# Editing a nanobody against a GFA family protein

The target is a GFA family protein from Gammaproteobacteria, possibly a single domain of it.

Target sequence: MITGSCLCGSVKYEIHGEVSDIVHCHCVTCRKAHGAAFSSVAAVKDSDFTLTSNHALGAFESSKGKMRYFCSNCGTQIYAKREGTPHIMEWFNGCEQPS

Starting nanobody, numbered sequentially along the chain: QVQLQESGGGLVQAGGSLRLSCAVSGSGFRIIVMGWYRQAPGKQREFVASIFSNGGTNYRDSVKGRFTISRDNAKNTVYLQMNSLKPEDTAVYYCNALVIDDSGGYEFENYWGQGTQVTVSS

Folding the sequences together gives this model.
Amino acid sequence: MITGSCLCGSVKYEIHGEVSDIVHCHCVTCRKAHGAAFSSVAAVKDSDFTLTSNHALGAFESSKGKMRYFCSNCGTQIYAKREGTPHIMEWFNGCEQPS
Amino acid sequence: QVQLQESGGGLVQAGGSLRLSCAVSGSGFRIIVMGWYRQAPGKQREFVASIFSNGGTNYRDSVKGRFTISRDNAKNTVYLQMNSLKPEDTAVYYCNALVIDDSGGYEFENYWGQGTQVTVSS
């Protein structure tokens, strides 16, 4: 099980099950969305991803049917989801579990 | 650009087996997830199985233990081994790839094959 949160702690999540390799995407959309030279993302089946705190969760439709979710308090990007498939497309800031 | 070509569909009696293949071609992309979906007449397309680039697998509950998804990296091909087939498995089976398109402004895109018919007779 993997857990993660945004910087301020208002958005928290858990990941159960399989996670893909982490990949870097250097596209313009990712650079702008993340304020970085690339994004670090992994795929997870949506039923294996659980928001355990989401009161500050914001959303932005970056293209038709693709939503990017972020913490509206601190700005941390959390995940994206495209309609039509059961996978979330991003594992942006997953904190490793405390040892 | 990614192109997906399914094969291996056909008519089979209940209790039988089929192996579907999905050959992936094209360049300028990295594949994150490959999967199989199916659509019976008058029904919505439904998830069957997926495999991540690192070998992790996911299955629809109704096919767990009967279907196995696998990949052959050398052939750039994904397979769906379908055992103990039931009439309820009758559908058009579609291959799907979730990729990073290295040439575009998109982070992730889904590509679909044309589909292959699987018919399970009682």

Every structure and binding effect described here is a computational prediction, not a measurement.

## Round 1: arginine 30 to serine, serine 50 to asparagine, asparagine 54 to tyrosine, asparagine 96 to valine

Against the starting design, our first parent, this set likely loses on binding. In CDR1, residue 30 gives up its hydrogen bond to the target's His24 backbone and rests against Val23. In CDR2, residues 50 and 54 lose hydrogen bonds to target His87 and the Val19 backbone. Val96 in CDR3 makes no lasting contact, and the pose shifts. Lost polar anchors may explain the result, but no edit is isolated. The parent stays.

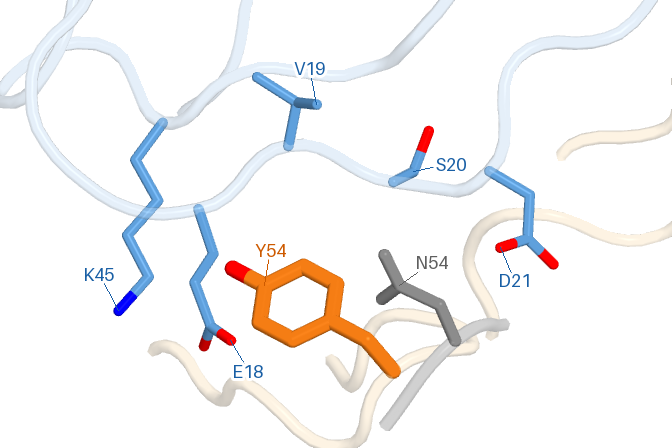
Asparagine 54 to tyrosine near target Glu18, Val19 and Ser20, with the old side chain gray, the new one orange and target residues blue. In every panel, a dashed line is a polar contact in that particular model; the description keeps to bonds found in a majority of the models.

## Round 2: serine 53 to tyrosine

If serine 53 becomes tyrosine, binding is likely to be poorer. Both side chains only graze target Asp21 from CDR2, so the added ring finds no new partner. Binder Glu107 gains contact with target Thr29, but the contacts do not explain the loss. The edit is dropped.

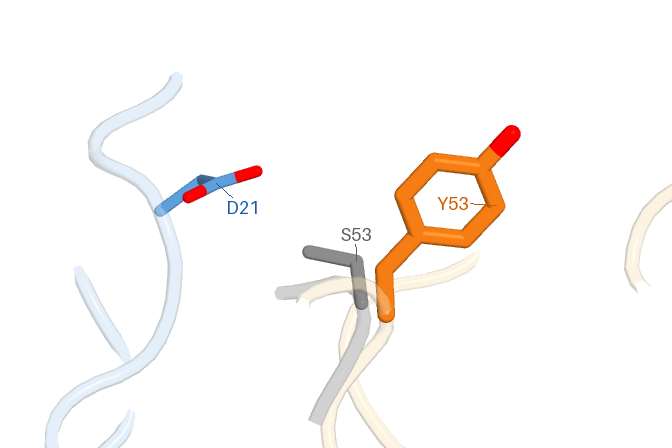
Serine 53 to tyrosine beside target Asp21.

## Round 3: phenylalanine 52 to proline

The interface after phenylalanine 52 to proline is plausibly far less stable. In the parent, this CDR2 ring lies against target Glu18, Val19, Ser20, Ala43, Val44 and His87. With proline, no reliable pose emerges. Proline removes the broad ring and constrains the backbone, and either could be responsible. Phe52 stays.

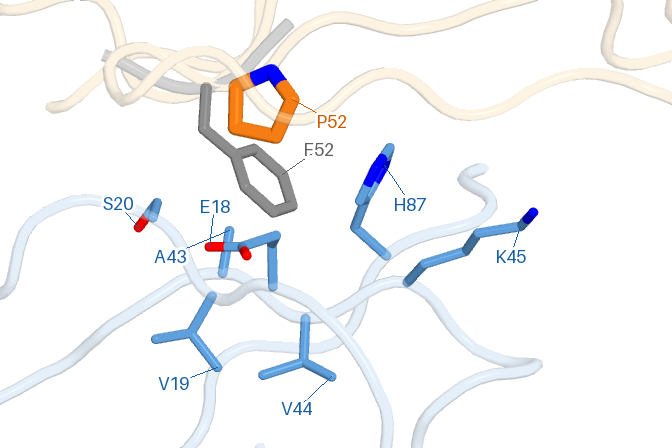
Phenylalanine 52 to proline, with target residues including Val19, Ala43 and His87.

## Round 4: glycine 104 to arginine

Against the parent, glycine 104 to arginine likely ties on binding. The CDR3 glycine only brushes target Cys27, and arginine finds no consistent partner, suggesting that it faces solvent. Elsewhere, binder Trp112 reaches target Thr85 while binder Ile32 leaves Val23. The parent is retained.

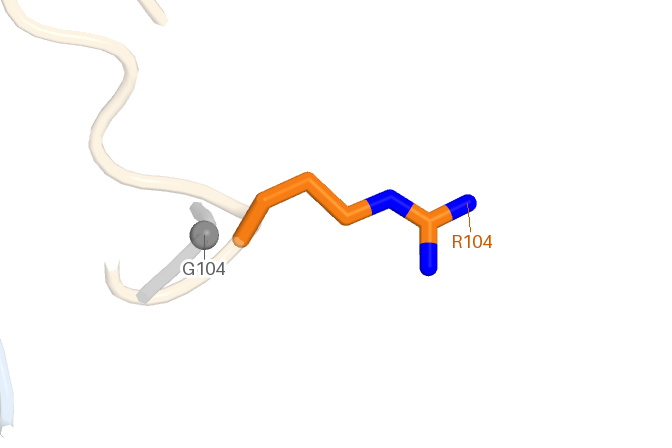
Glycine 104 to arginine, with no target residue near enough to draw.

## Round 5: arginine 30 to serine, asparagine 54 to serine, glutamate 107 to glycine, asparagine 110 to leucine

If these edits are made, binding is likely to be comparable. Ser30 loses the hydrogen bond to target His24, while Ser54 preserves the one to the Val19 backbone. In CDR3, Gly107 forfeits salt bridges to target Lys66 and Arg68, but Leu110 settles against Arg82, Gly84 and Thr85. Binder Ser53 also gains a hydrogen bond to the target's Asp21 backbone. Gains may offset losses. None of the edits is kept.

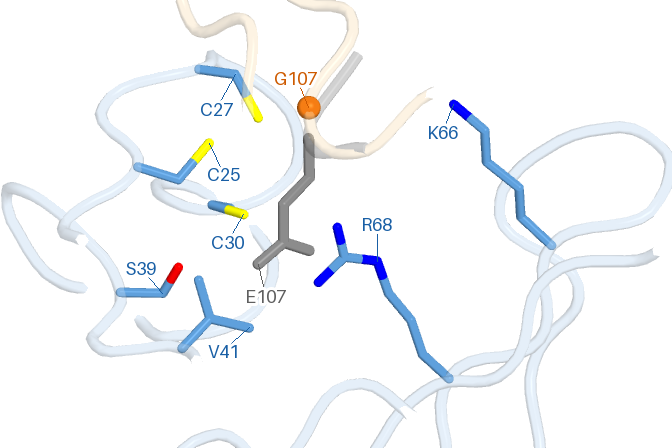
Glutamate 107 to glycine, with target Cys30, Lys66 and Arg68.

## Round 6: arginine 30 to lysine, asparagine 58 to alanine, glutamate 107 to arginine, phenylalanine 108 to tryptophan

The interface after these edits is plausibly less stable. The variant cannot be placed with confidence, so its contacts are unknown. In the parent, binder Asn58 meets target Lys45, and binder Phe108 meets Met89. Arginine at 107 would bring positive charge toward target Lys66 and Arg68, and tryptophan needs more room than phenylalanine. Repulsion and crowding are both possible causes. The parent stands.

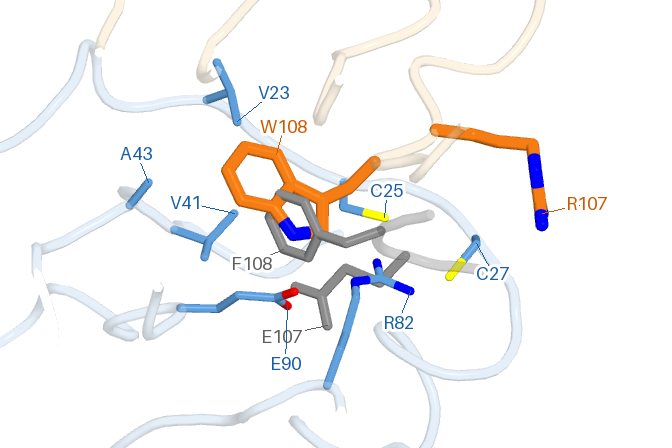
Phenylalanine 108 to tryptophan and glutamate 107 to arginine, with target Cys25, Val41 and Arg82.

## Round 7: glycine 56 to aspartate

Against the parent, glycine 56 to aspartate likely wins on binding. The CDR2 glycine scarcely reaches target Glu18, whereas aspartate forms a salt bridge with Lys45. That lysine also gains contact with binder Phe52 and a hydrogen bond to the Thr57 backbone. In CDR3, Gly105 pairs with the target's Val28 backbone.

These gains appear to outweigh the nearby negative charge of target Asp48 and some lost contacts, including binder Ser50's hydrogen bond to His87. This design becomes the parent.

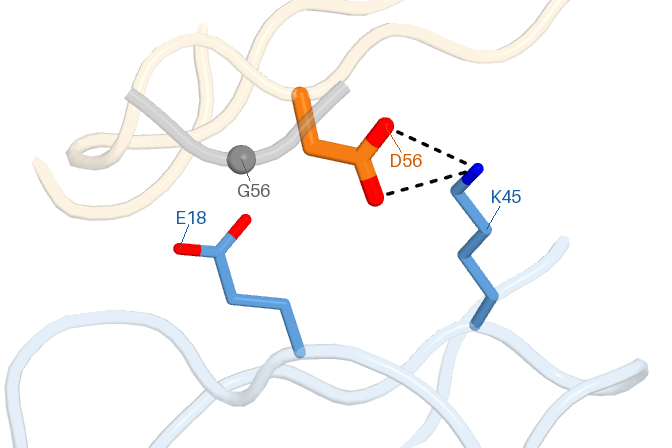
Glycine 56 to aspartate near target Glu18 and Lys45.

## Round 8: arginine 30 to lysine, asparagine 58 to aspartate

If this pair is introduced, binding is likely to be better. Lys30 trades the hydrogen bond to target His24 for contact with Val23, which binder Ile32 leaves. Asp58 in CDR2 lies against target Lys45, as asparagine does. No salt bridge appears there, though more negative charge beside the lysine may help. Neither edit can be credited alone, and both enter the parent.

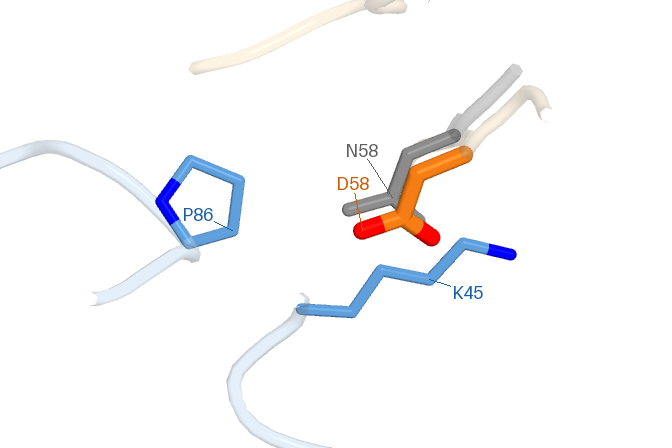
Asparagine 58 to aspartate near target Lys45 and Pro86.

## Round 9: phenylalanine 52 to tyrosine, asparagine 110 to leucine

The interface after this pair is plausibly less stable. Tyr52 keeps the ring's contacts with target Ala43, Lys45 and His87, and Leu110 makes fuller contact with Arg82. The backbone of binder Phe108 switches its hydrogen bond from target Lys66 to Arg82. Burying the tyrosine hydroxyl might carry a cost, but the contacts offer no clear explanation. Both edits are dropped.

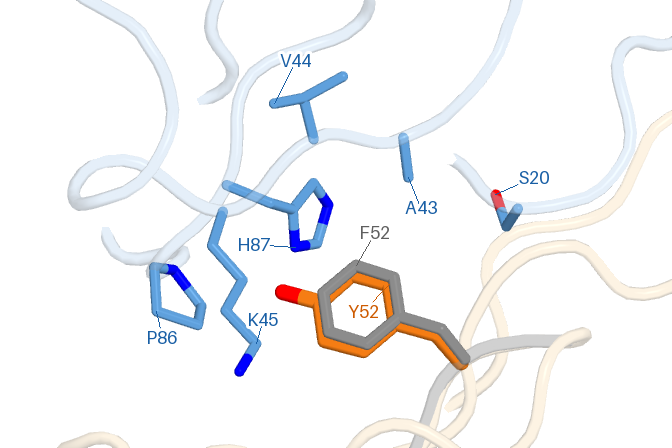
Phenylalanine 52 to tyrosine, with target Ala43, Lys45 and His87.

## Round 10: isoleucine 100 to valine, glutamate 109 to serine

Against the parent, these CDR3 edits likely lose heavily on binding. Val100 still touches target Val23 and Cys25, though with one carbon fewer. Ser109 loses the salt bridge to target Arg82 and finds no replacement, and binder Phe108 loses its backbone hydrogen bond to Lys66. The missing charge pair is the more visible suspect, but thinner hydrophobic packing may contribute. The parent is unchanged.

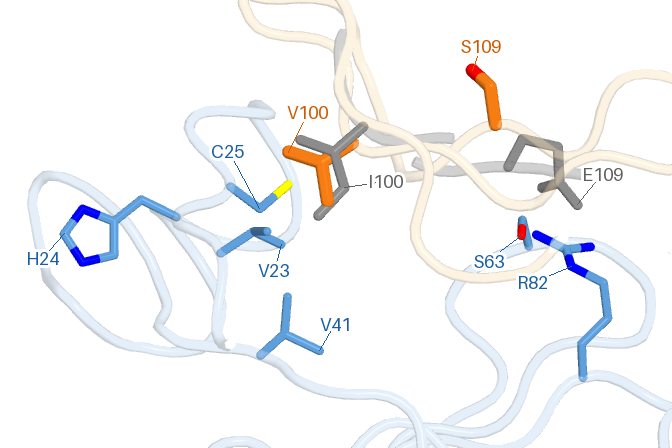
Isoleucine 100 to valine and glutamate 109 to serine, with target Val23, Cys25 and Arg82.

## Round 11: isoleucine 32 to leucine, serine 53 to arginine, aspartate 58 to leucine, tyrosine 106 to tryptophan

If these edits are made, binding is likely to be better. In CDR1, residue 32 moves from target Ala43 to Val23 and Val41. Arg53 leaves target Asp21, lies along Val23 and hydrogen-bonds through its backbone to Ser20, which also gains bonds from binder Asn54. Leu58 keeps target Lys45 and adds Pro86, so an acid is evidently not required here. In CDR3, Trp106 preserves the tyrosine's backbone pairing with target Val28 and Thr29.

Fuller coverage of nonpolar surface may account for the gain, although the contributions cannot be separated. All the edits pass into the new parent.

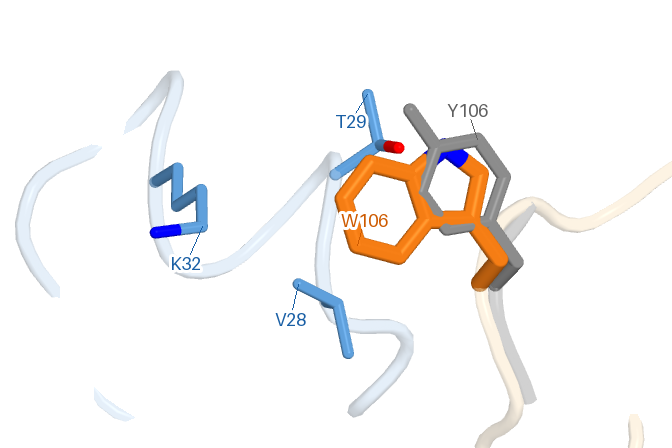
Tyrosine 106 to tryptophan near target Val28, Thr29 and Lys32.

## Round 12: arginine 53 to serine, leucine 98 to alanine, glycine 105 to tyrosine, tryptophan 106 to tyrosine

The interface after these edits is plausibly much less stable. In CDR3, residues 105 and 106 lose their backbone pairing with the target helix at Val28 and Thr29, and Ala98 hardly reaches Met89. Ser53 returns to target Asp21, and the hydrogen bonds to Ser20 disappear. Earlier parents pair with the helix while carrying Tyr106, so replacing the flexible glycine is a likelier cause of that disruption, though it is not tested alone. The parent stays.

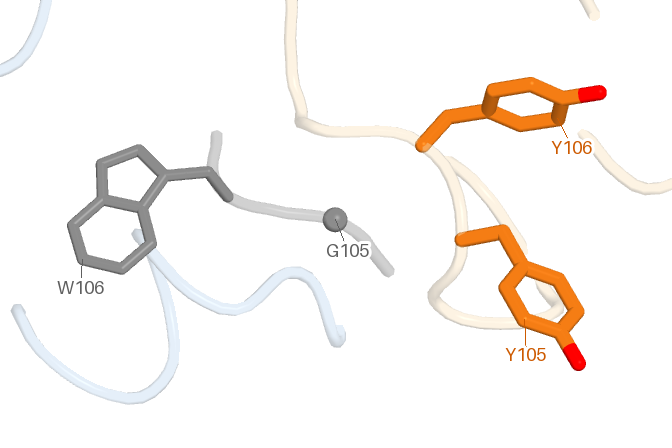
Tryptophan 106 to tyrosine and glycine 105 to tyrosine, with the old binder laid onto the new pose and no target residue near enough to draw.

## Round 13: phenylalanine 52 to methionine, asparagine 54 to glutamate

Against the parent, these CDR2 edits likely lose on binding. Met52 keeps the ring's target partners and adds Val44, but a flexible chain may fill the site less well. Glu54 still touches target Ser20 but loses the hydrogen bonds to it, and binder Thr57 loses its bond to Lys45. Either edit could be responsible, and neither is kept.

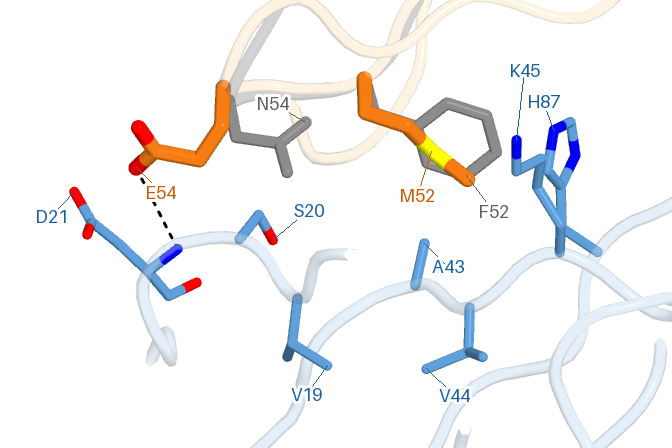
Phenylalanine 52 to methionine and asparagine 54 to glutamate, with target Ser20, Ala43, Lys45 and His87.

## Round 14: phenylalanine 52 to leucine, leucine 98 to methionine

If this pair is introduced, binding is likely to be much poorer. Leu52 only skims target Ala43, Lys45 and His87, while Met98 maintains contact with Met89. Binder Leu32 also leaves target Val23 and Val41, and binder Thr57 releases Lys45. The smaller residue at 52 probably underfills its site, although a cost from Met98 cannot be excluded. The parent stands.

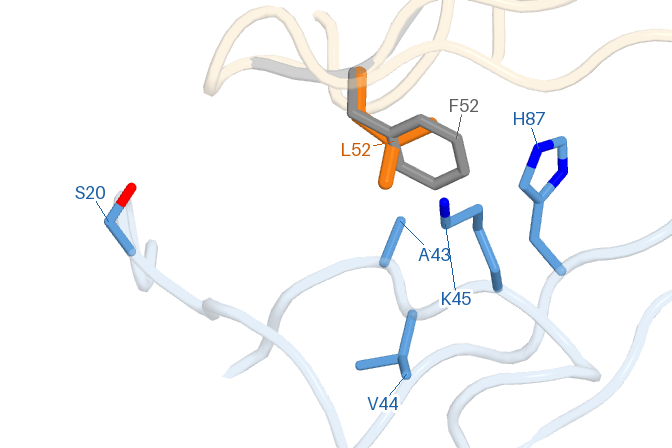
Phenylalanine 52 to leucine, with target Ala43, Lys45 and His87.

## Round 15: leucine 32 to isoleucine, arginine 53 to serine, isoleucine 100 to leucine, glycine 104 to glutamate

The interface after these edits is plausibly far less stable. No dependable pose is found. In the parent, binder residues 32, 53 and 100 all meet target Val23, while Gly104 sits lightly by His26 and Cys27. Reshaping several neighbors at once may spoil the fit around Val23, but the cause remains unresolved. The set is discarded.

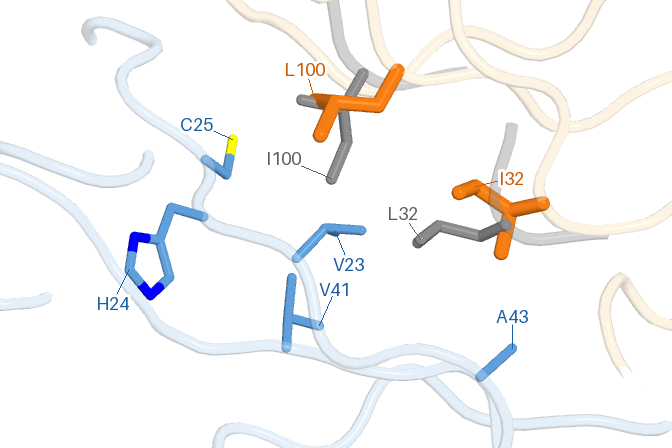
Isoleucine 100 to leucine and leucine 32 to isoleucine, with target Val23, Cys25 and Val41.

## Round 16: phenylalanine 108 to alanine

Against the parent, phenylalanine 108 to alanine likely loses on binding. The CDR3 ring nestles among target Cys25, Cys30, Met89 and Trp91. Alanine keeps only Met89 and the backbone hydrogen bond to Lys66, and binder Leu32 and Ile100 both leave target Val23. An underfilled hydrophobic pocket probably loosens the neighboring packing too. Phe108 stays.

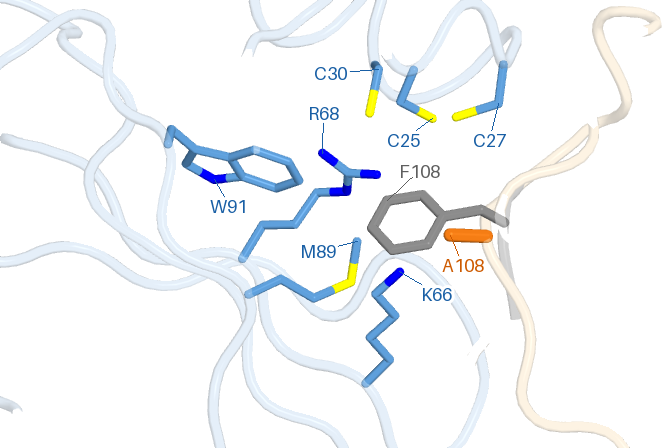
Phenylalanine 108 to alanine, with target Cys25, Cys30, Met89 and Trp91.

## Round 17: phenylalanine 108 to leucine

If phenylalanine 108 becomes leucine, binding is likely to be comparable. Leucine loses the target cysteines but keeps Met89, Trp91 and the backbone bond to Lys66, and adds Val41. Read alongside alanine, this suggests that the pocket needs hydrophobic bulk but not necessarily a ring. The parent is retained.

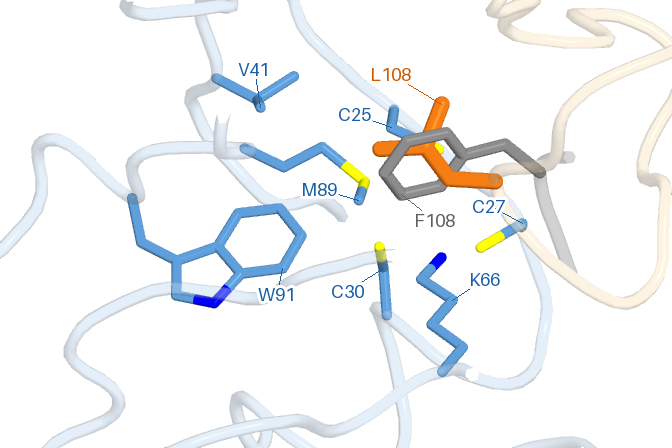
Phenylalanine 108 to leucine, with target Val41, Met89 and Trp91.

## What this target wants from a binder

The best design comes from round 11 and carries Lys30, Leu32, Arg53, Asp56, Leu58 and Trp106. It is predicted to bind far better than the start, with a confidently modelled interface.

Final sequence: QVQLQESGGGLVQAGGSLRLSCAVSGSGFKILVMGWYRQAPGKQREFVASIFRNGDTLYRDSVKGRFTISRDNAKNTVYLQMNSLKPEDTAVYYCNALVIDDSGGWEFENYWGQGTQVTVSS

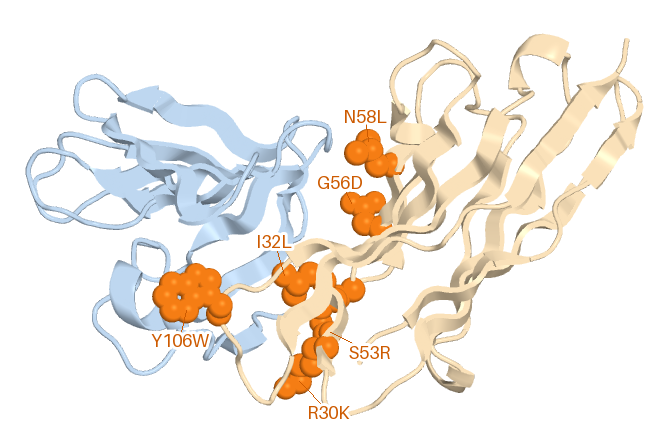
The final complex, with the target pale blue, the binder pale orange and side chains that differ from the start as orange spheres.

The predictions favor well-filled nonpolar sites. Binder position 52 does best with phenylalanine against target Ala43, Lys45 and His87, while position 108 accepts phenylalanine or leucine beside Met89 and Trp91. Binder Leu32, Leu98 and Ile100 cover the target's Val23, Cys25, Val41 and Met89, and Leu58 reaches Pro86, though these are only tested in combinations.

They also favor acids facing the target's basic residues. Binder Asp56 opposite Lys45 is the one gain traced to a single edit. Binder Glu109 pairs with Arg82, and Glu107 with Lys66 and Arg68, although a set lacking Glu107 ties. The best design also holds target Ser20 through Arg53 and Asn54, and pairs with the backbone at Val28 and Thr29 through Gly105 and Trp106.

On their own, proline at 52, tyrosine at 53 and alanine at 108 are predicted to weaken binding. With less certainty, since they come in groups, the predictions also argue against other replacements for Phe52, bulk at 105, positive charge at 107 and loss of the acid at 109.